The target is a Cro/Cl family transcriptional regulator from Pseudomonas.

Target sequence: MTYDEALKHFRTGRAIGDALRVTGSRVSQCRTAGGFSYPMQCVLEKESGGALVARREDDPAQALNDTAA

Starting minibinder: SPPPTDADDQRQDAMLLLNAALDLIREKVARSSDPETRRQLREAGEAARRLMAAIPGMSGQDSRRLALEVMQRLRRAGQ

Backbone model:
Amino acid sequence: MTYDEALKHFRTGRAIGDALRVTGSRVSQCRTAGGFSYPMQCVLEKESGGALVARREDDPAQALNDTAA
Amino acid sequence: SPPPTDADDQRQDAMLLLNAALDLIREKVARSSDPETRRQLREAGEAARRLMAAIPGMSGQDSRRLALEVMQRLRRAGQ
């Protein structure tokens, strides 16, 4: 899932942080990075009951690893 | 204090994922009446806890990879 999809589901960055059991500062870092790591997305998928889907291509670090720039 | 590294972020993500996996294991054990399924879930929980304890000495990539394997296996078993 993208950050915007997670925000749409959970309504607030605080609710995302509660689902991940991390601080709002950590959620802000994910937003700035362009999304959640794939592991974090797996947590959000669980917490959403499957409404959100973890996708490797939505991991900003994964996209960086695929482009050698 | 120095900023988090990519490896530190990966280790933290692995810890978050393994905590979620332990919650999922507890839920599945509570719902299962099959002794073999309960035994396999208990063993998965022990393996997840051992992995969490090893993460400080692991690379970020190994931590991330192994934690993902734990969660993905649990999701498939829960289907």

All structures and binding outcomes here are computed estimates, and none has been measured.

Our calculations indicate that Ala20Gln with Arg64Tyr disfavors complex formation relative to the start, which stays the incumbent. Ala20, on binder helix 1, rests against target Val43, while Arg64, on helix 3, meets target Pro39 and forms a salt bridge with target Asp59. The variant cannot be placed reliably, so crowding at 20 and a lost charge pair at 64 are only possible explanations.

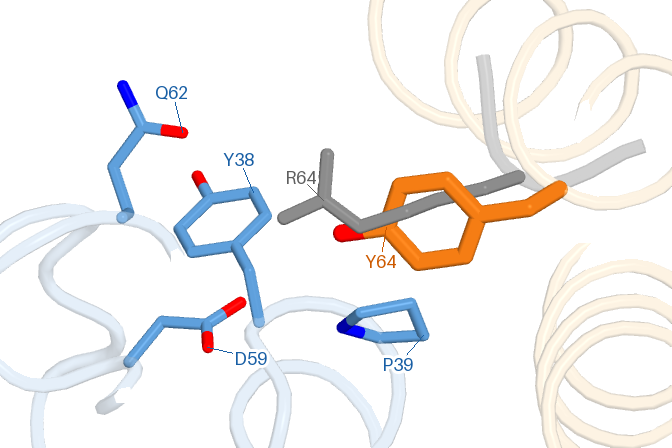
Arg64Tyr near target Tyr38, Pro39 and Asp59, with the old side chain gray, the new one orange and target residues blue. Only one of the repeated predictions is pictured each time, with dashes for its possible hydrogen bonds; some don't hold up in repeat predictions, and the text doesn't count them.

Asp13Ala with Leu68Phe leaves the design a weaker predicted binder. Asp13, on helix 1, forms a salt bridge with target Arg26, hydrogen-bonds to target Ser37 and touches target Pro39. Alanine cannot make either polar interaction. Phenylalanine may also be too bulky where Leu68, on helix 3, meets target Tyr38 and Pro39.

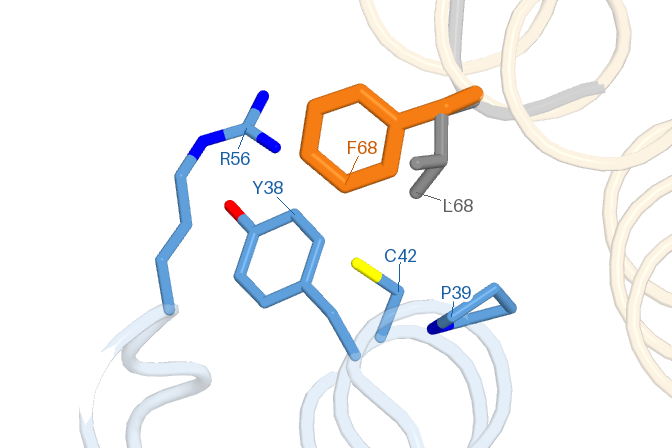
Leu68Phe overlaid on the incumbent's pose, near target Tyr38 and Pro39.

Ala20Val with Leu24Met is expected to weaken binding. On helix 1, Ala20 contacts target Val43, and Leu24 only grazes target Lys46. No dependable pose emerges, but both variants that enlarge Ala20 have lost, hinting at limited room there.

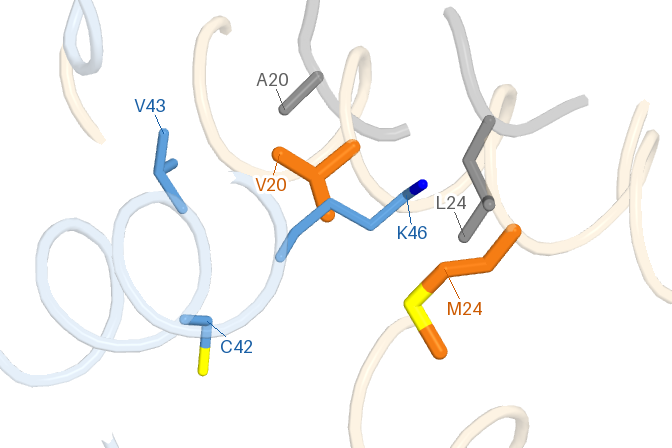
Ala20Val and Leu24Met beside target Cys42, Val43 and Lys46.

The Asp13Thr, Leu68Ile variant is predicted to bind worse than the incumbent, and its placement is uncertain. Threonine can hydrogen-bond but lacks the charge to pair with target Arg26, while isoleucine presents a different shape to target Tyr38 and Pro39. Either could be responsible.

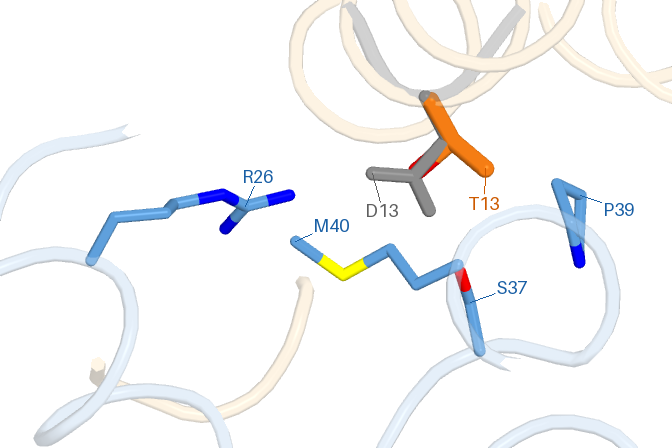
Asp13Thr overlaid on the incumbent's pose, near target Arg26 and Ser37.

Leu68Val alone seems to help predicted binding greatly, and this variant becomes the incumbent. Valine keeps leucine's contact with target Tyr38 but gives up target Pro39. Elsewhere, binder Leu24 and Met71 settle against target Lys46 and binder Gln72 hydrogen-bonds to target Tyr38, while binder Arg75 leaves target Cys42. The shorter side chain plausibly lets both helices seat better.

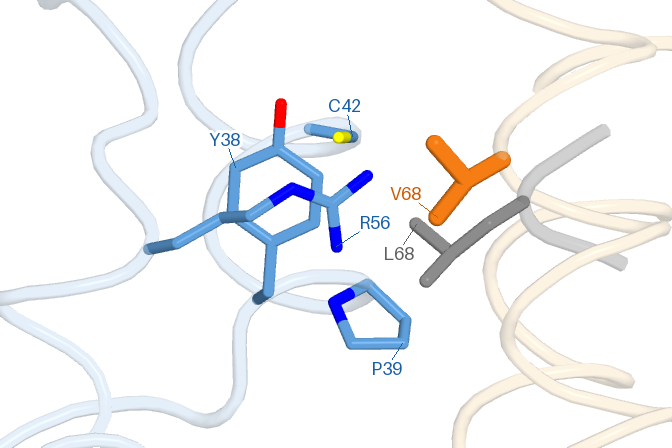
Leu68Val beside target Tyr38, Pro39 and Cys42.

Computed binding strength for Leu16Glu is far lower than for the new incumbent. Leu16, on helix 1, lies against target Val22, and with glutamate there the binder has no convincing pose. This single swap likely trades a hydrophobic contact for the cost of pressing a charge against a nonpolar surface.

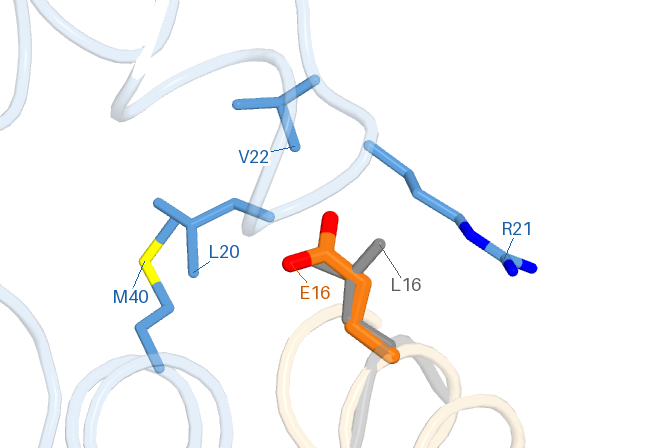
Leu16Glu overlaid on the incumbent's pose, near target Leu20, Val22 and Met40.

Our calculations indicate that Ala14Lys with Val68Arg strongly disfavors complex formation. Ala14, on helix 1, has no consistent partner, whereas Val68 touches target Tyr38. The variant cannot be positioned with confidence, but I suspect the long, charged arginine, at a site where valine already beats leucine.

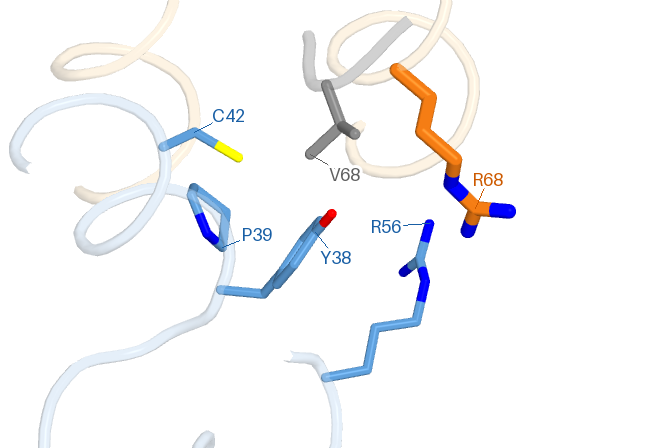
Val68Arg overlaid on the incumbent's pose, near target Tyr38 and Arg56.

Asp9Leu with Leu74Val makes a much stronger predicted binder, and both swaps carry forward. Asp9, on helix 1, pairs with target Arg26 in the starting design but has no stable contact by this stage, and leucine merely brushes that arginine. Position 74, on helix 3, has no regular target contact before or after, and binder Gln72 loses its hydrogen bond to target Tyr38. These contacts don't explain the gain.

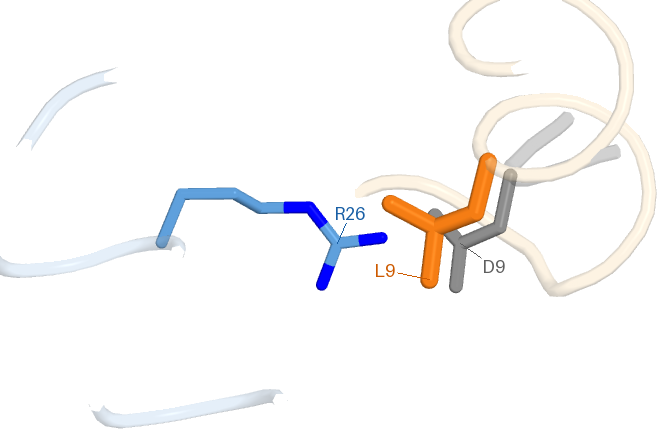
Asp9Leu beside target Arg26.

Asp13Leu with Leu16Phe is expected to weaken binding sharply. In the incumbent, Asp13 bonds with target Arg26 and Ser37 and touches target Pro39 and Met40. Leucine cannot supply those bonds, and phenylalanine may fit poorly where Leu16 meets target Val22. There is no trustworthy pose to help separate the two effects.

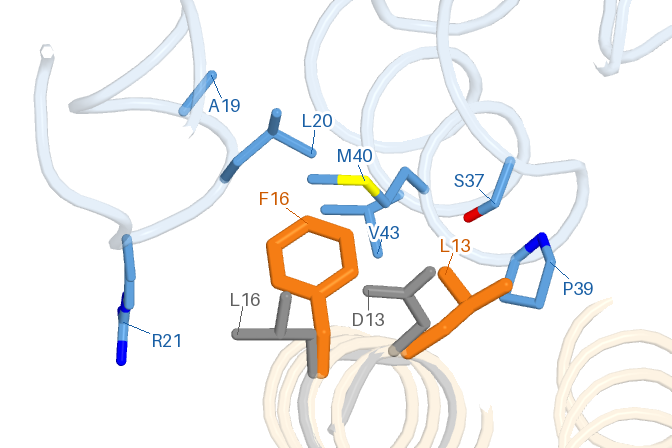
Asp13Leu and Leu16Phe overlaid on the incumbent's pose, near target Leu20, Ser37, Pro39 and Met40.

The Leu9Phe, Arg64Gln variant is predicted to bind better and takes over as incumbent. Phe9 lies against target Arg26 more fully than leucine does, and aromatic rings often suit arginine. Gln64 still touches target Pro39, giving up the salt bridge to target Asp59 but also removing a positive charge near target Arg56. Binder Asp13 loses contact with target Pro39, and binder Met71 eases away from target Lys46. Better packing, less repulsion or both could outweigh these losses.

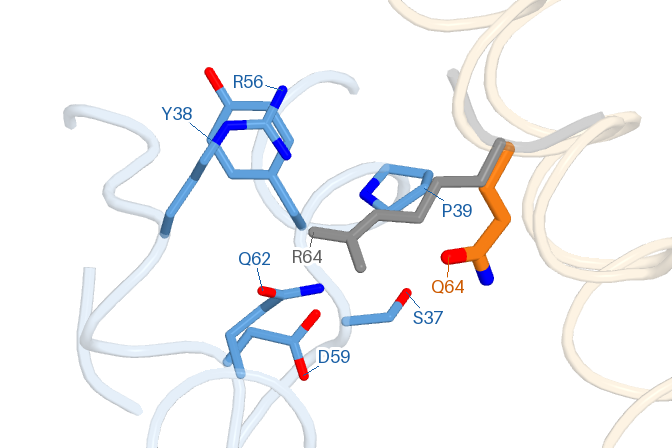
Arg64Gln beside target Pro39, Arg56 and Asp59.

Leu16Tyr with Gln64Lys seems to hurt modelled binding badly, leaving no reliable complex. Tyrosine puts a large ring with a hydroxyl where leucine meets target Val22. Lysine replaces the glutamine beside target Pro39 and may bring back repulsion from target Arg56.

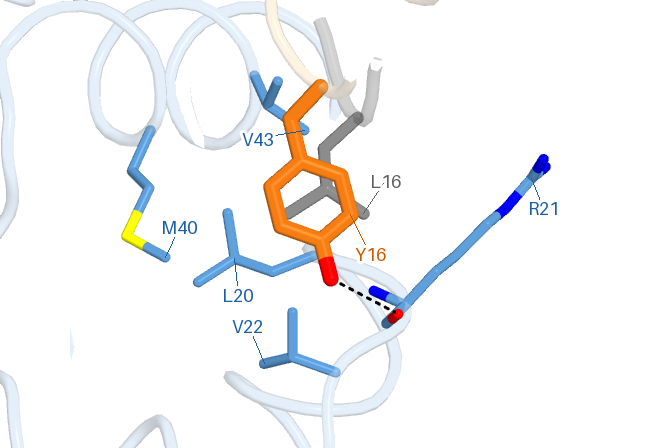
Leu16Tyr beside target Leu20, Val22 and Met40.

Predicted binding strength for Leu17Phe with Asp23Gln falls far below the incumbent's. On helix 1, Leu17 nestles among target Pro39, Cys42 and Val43, while Asp23 only skims target Lys46. The new contacts are uncertain, but a rigid ring may not fit the patch that leucine fills.

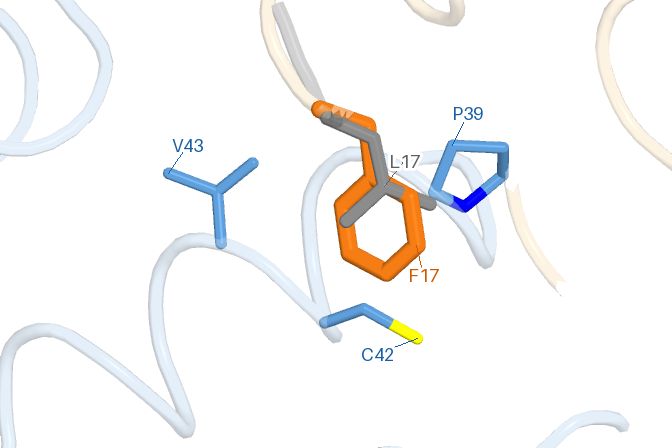
Leu17Phe overlaid on the incumbent's pose, near target Pro39, Cys42 and Val43.

Our calculations indicate that Asp13Glu with Glu27Asp disfavors complex formation. Glu13 keeps the interactions with target Arg26, Ser37 and Met40. Further along helix 1, the shorter Asp27 loses the salt bridge to target Lys46. Binder Asp23 also comes close to the like-charged target Glu47, although binder Met71 regains contact with target Lys46. The lost bridge is a likely cause, since an acid needs reach as well as charge.

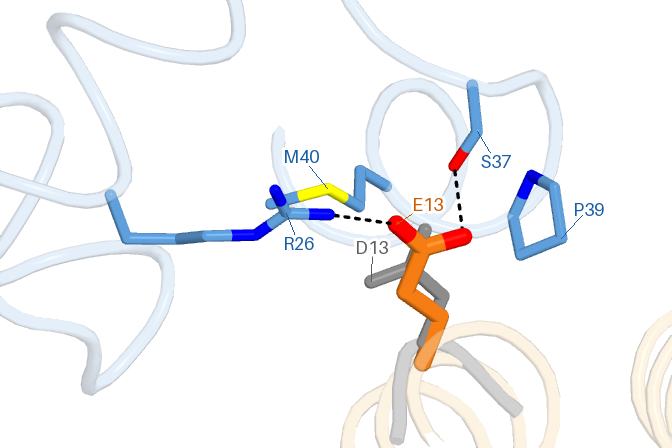
Asp13Glu beside target Arg26, Ser37 and Met40.

Phe9Leu with Gln61Glu leaves the design about as good a predicted binder, so the incumbent stays. Leu9 has only slight contact with target Arg26, and position 61, on helix 3, has no lasting partner either way. The ring at 9 therefore looks dispensable. That points toward Arg64Gln for the earlier gain, though no variant tests it alone.

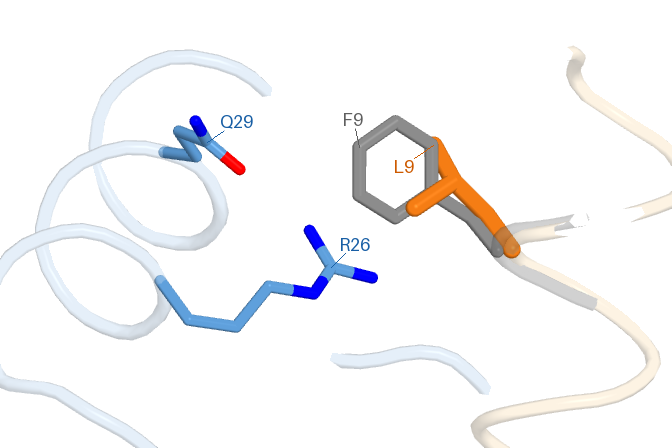
Phe9Leu beside target Arg26 and Gln29.

Leu17Val with Val68Arg is expected to weaken binding severely, and no clear pose results. Valine may be too short to cover target Pro39, Cys42 and Val43 as Leu17 does. However, arginine in place of the valine beside target Tyr38 has already featured in a large loss, so the cost of Val17 itself is unknown.

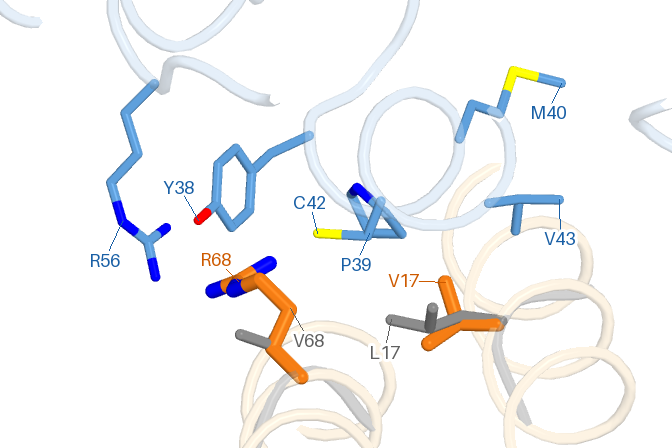
Leu17Val and Val68Arg overlaid on the incumbent's pose, near target Tyr38, Pro39, Cys42 and Val43.

The Asp13Glu, Glu27Trp variant is computed to bind worse than the incumbent. Glu13 again preserves aspartate's contacts, and binder Met71 again meets target Lys46, but Trp27 finds no stable partner to replace the salt bridge to that lysine. This supports a role for Glu27, although both variants at 27 include Asp13Glu, which could carry its own cost.

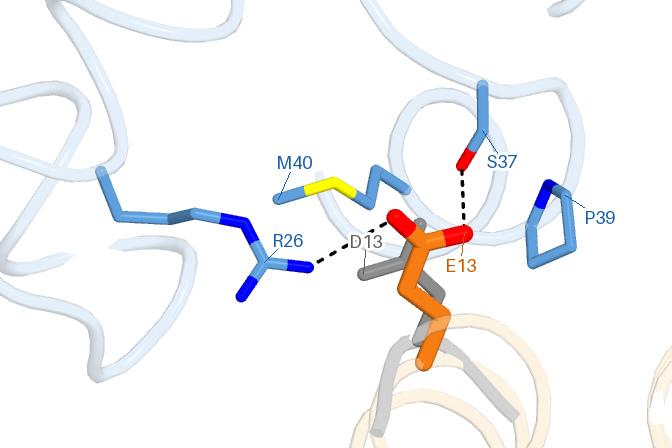
Asp13Glu with target Arg26, Ser37, Pro39 and Met40.

Gln72Glu seems not to matter for predicted binding and is not kept. At this stage neither side chain at this helix 3 position holds a target contact, so the added charge probably has little to act on.

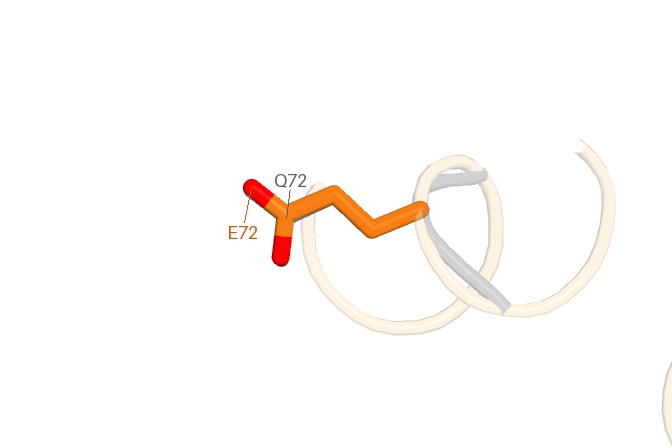
Gln72Glu, with no target residue near enough to draw.

Modelled binding strength for Leu16Ser with Met71Arg is far lower than for the incumbent, and the pose is unresolved. Small, polar serine is unlikely to replace leucine against target Val22. On helix 3, Met71 lightly brushes target Lys46, so arginine there could add repulsion.

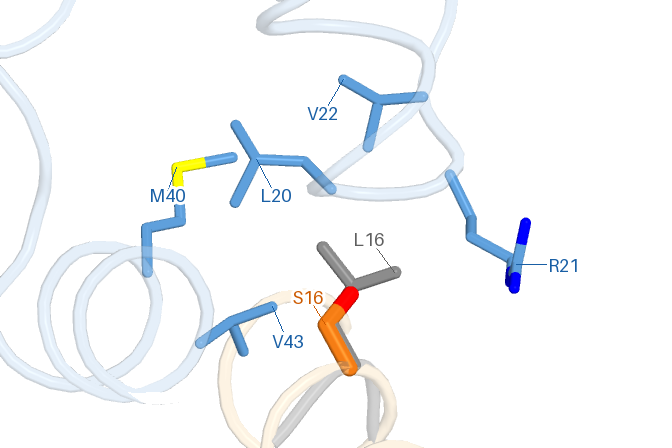
Leu16Ser overlaid on the incumbent's pose, near target Leu20, Val22 and Met40.

The best design overall carries Asp9Phe, Arg64Gln, Leu68Val and Leu74Val. It has a confidently modelled interface and is predicted to bind far better than the start.

Final sequence: SPPPTDADFQRQDAMLLLNAALDLIREKVARSSDPETRRQLREAGEAARRLMAAIPGMSGQDSQRLAVEVMQRVRRAGQ

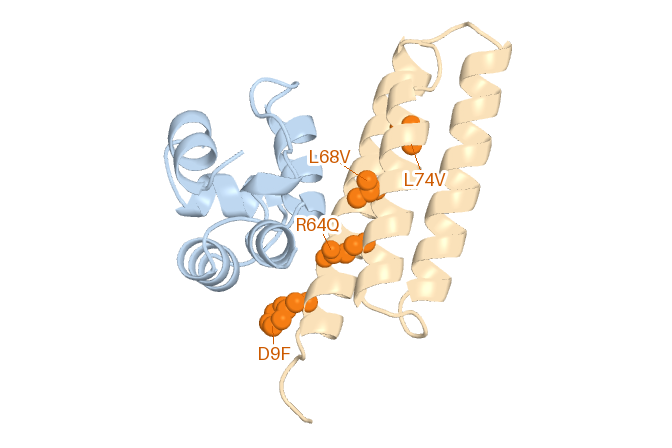
The final complex, with the target pale blue, the binder pale orange and side chains that differ from the start as orange spheres.

Against this target, the predictions favor an aliphatic face on binder helix 1: Leu16 against target Val22, Leu17 against target Pro39, Cys42 and Val43, a small Ala20 by target Val43, and Leu24 along target Lys46. Acids flank that face, with Asp13 engaging target Arg26 and Ser37, and Glu27 long enough to reach target Lys46. Binder position 9, near target Arg26, appears to accept phenylalanine or leucine.

On helix 3, they favor a compact valine at 68 against target Tyr38, the only gain traced to a single swap. Neutral Gln64 appears to suit the site between target Pro39 and Arg56. Binder Arg75 pairs with target Glu45, though it is never varied.

The clearest thing to avoid is glutamate at binder position 16. With less certainty, because the swaps come in pairs, the predictions also disfavor rings or serine at 16, phenylalanine or valine at 17, larger residues at 20, an uncharged 13, losing Glu27, and positive charges at 64, 68 or 71.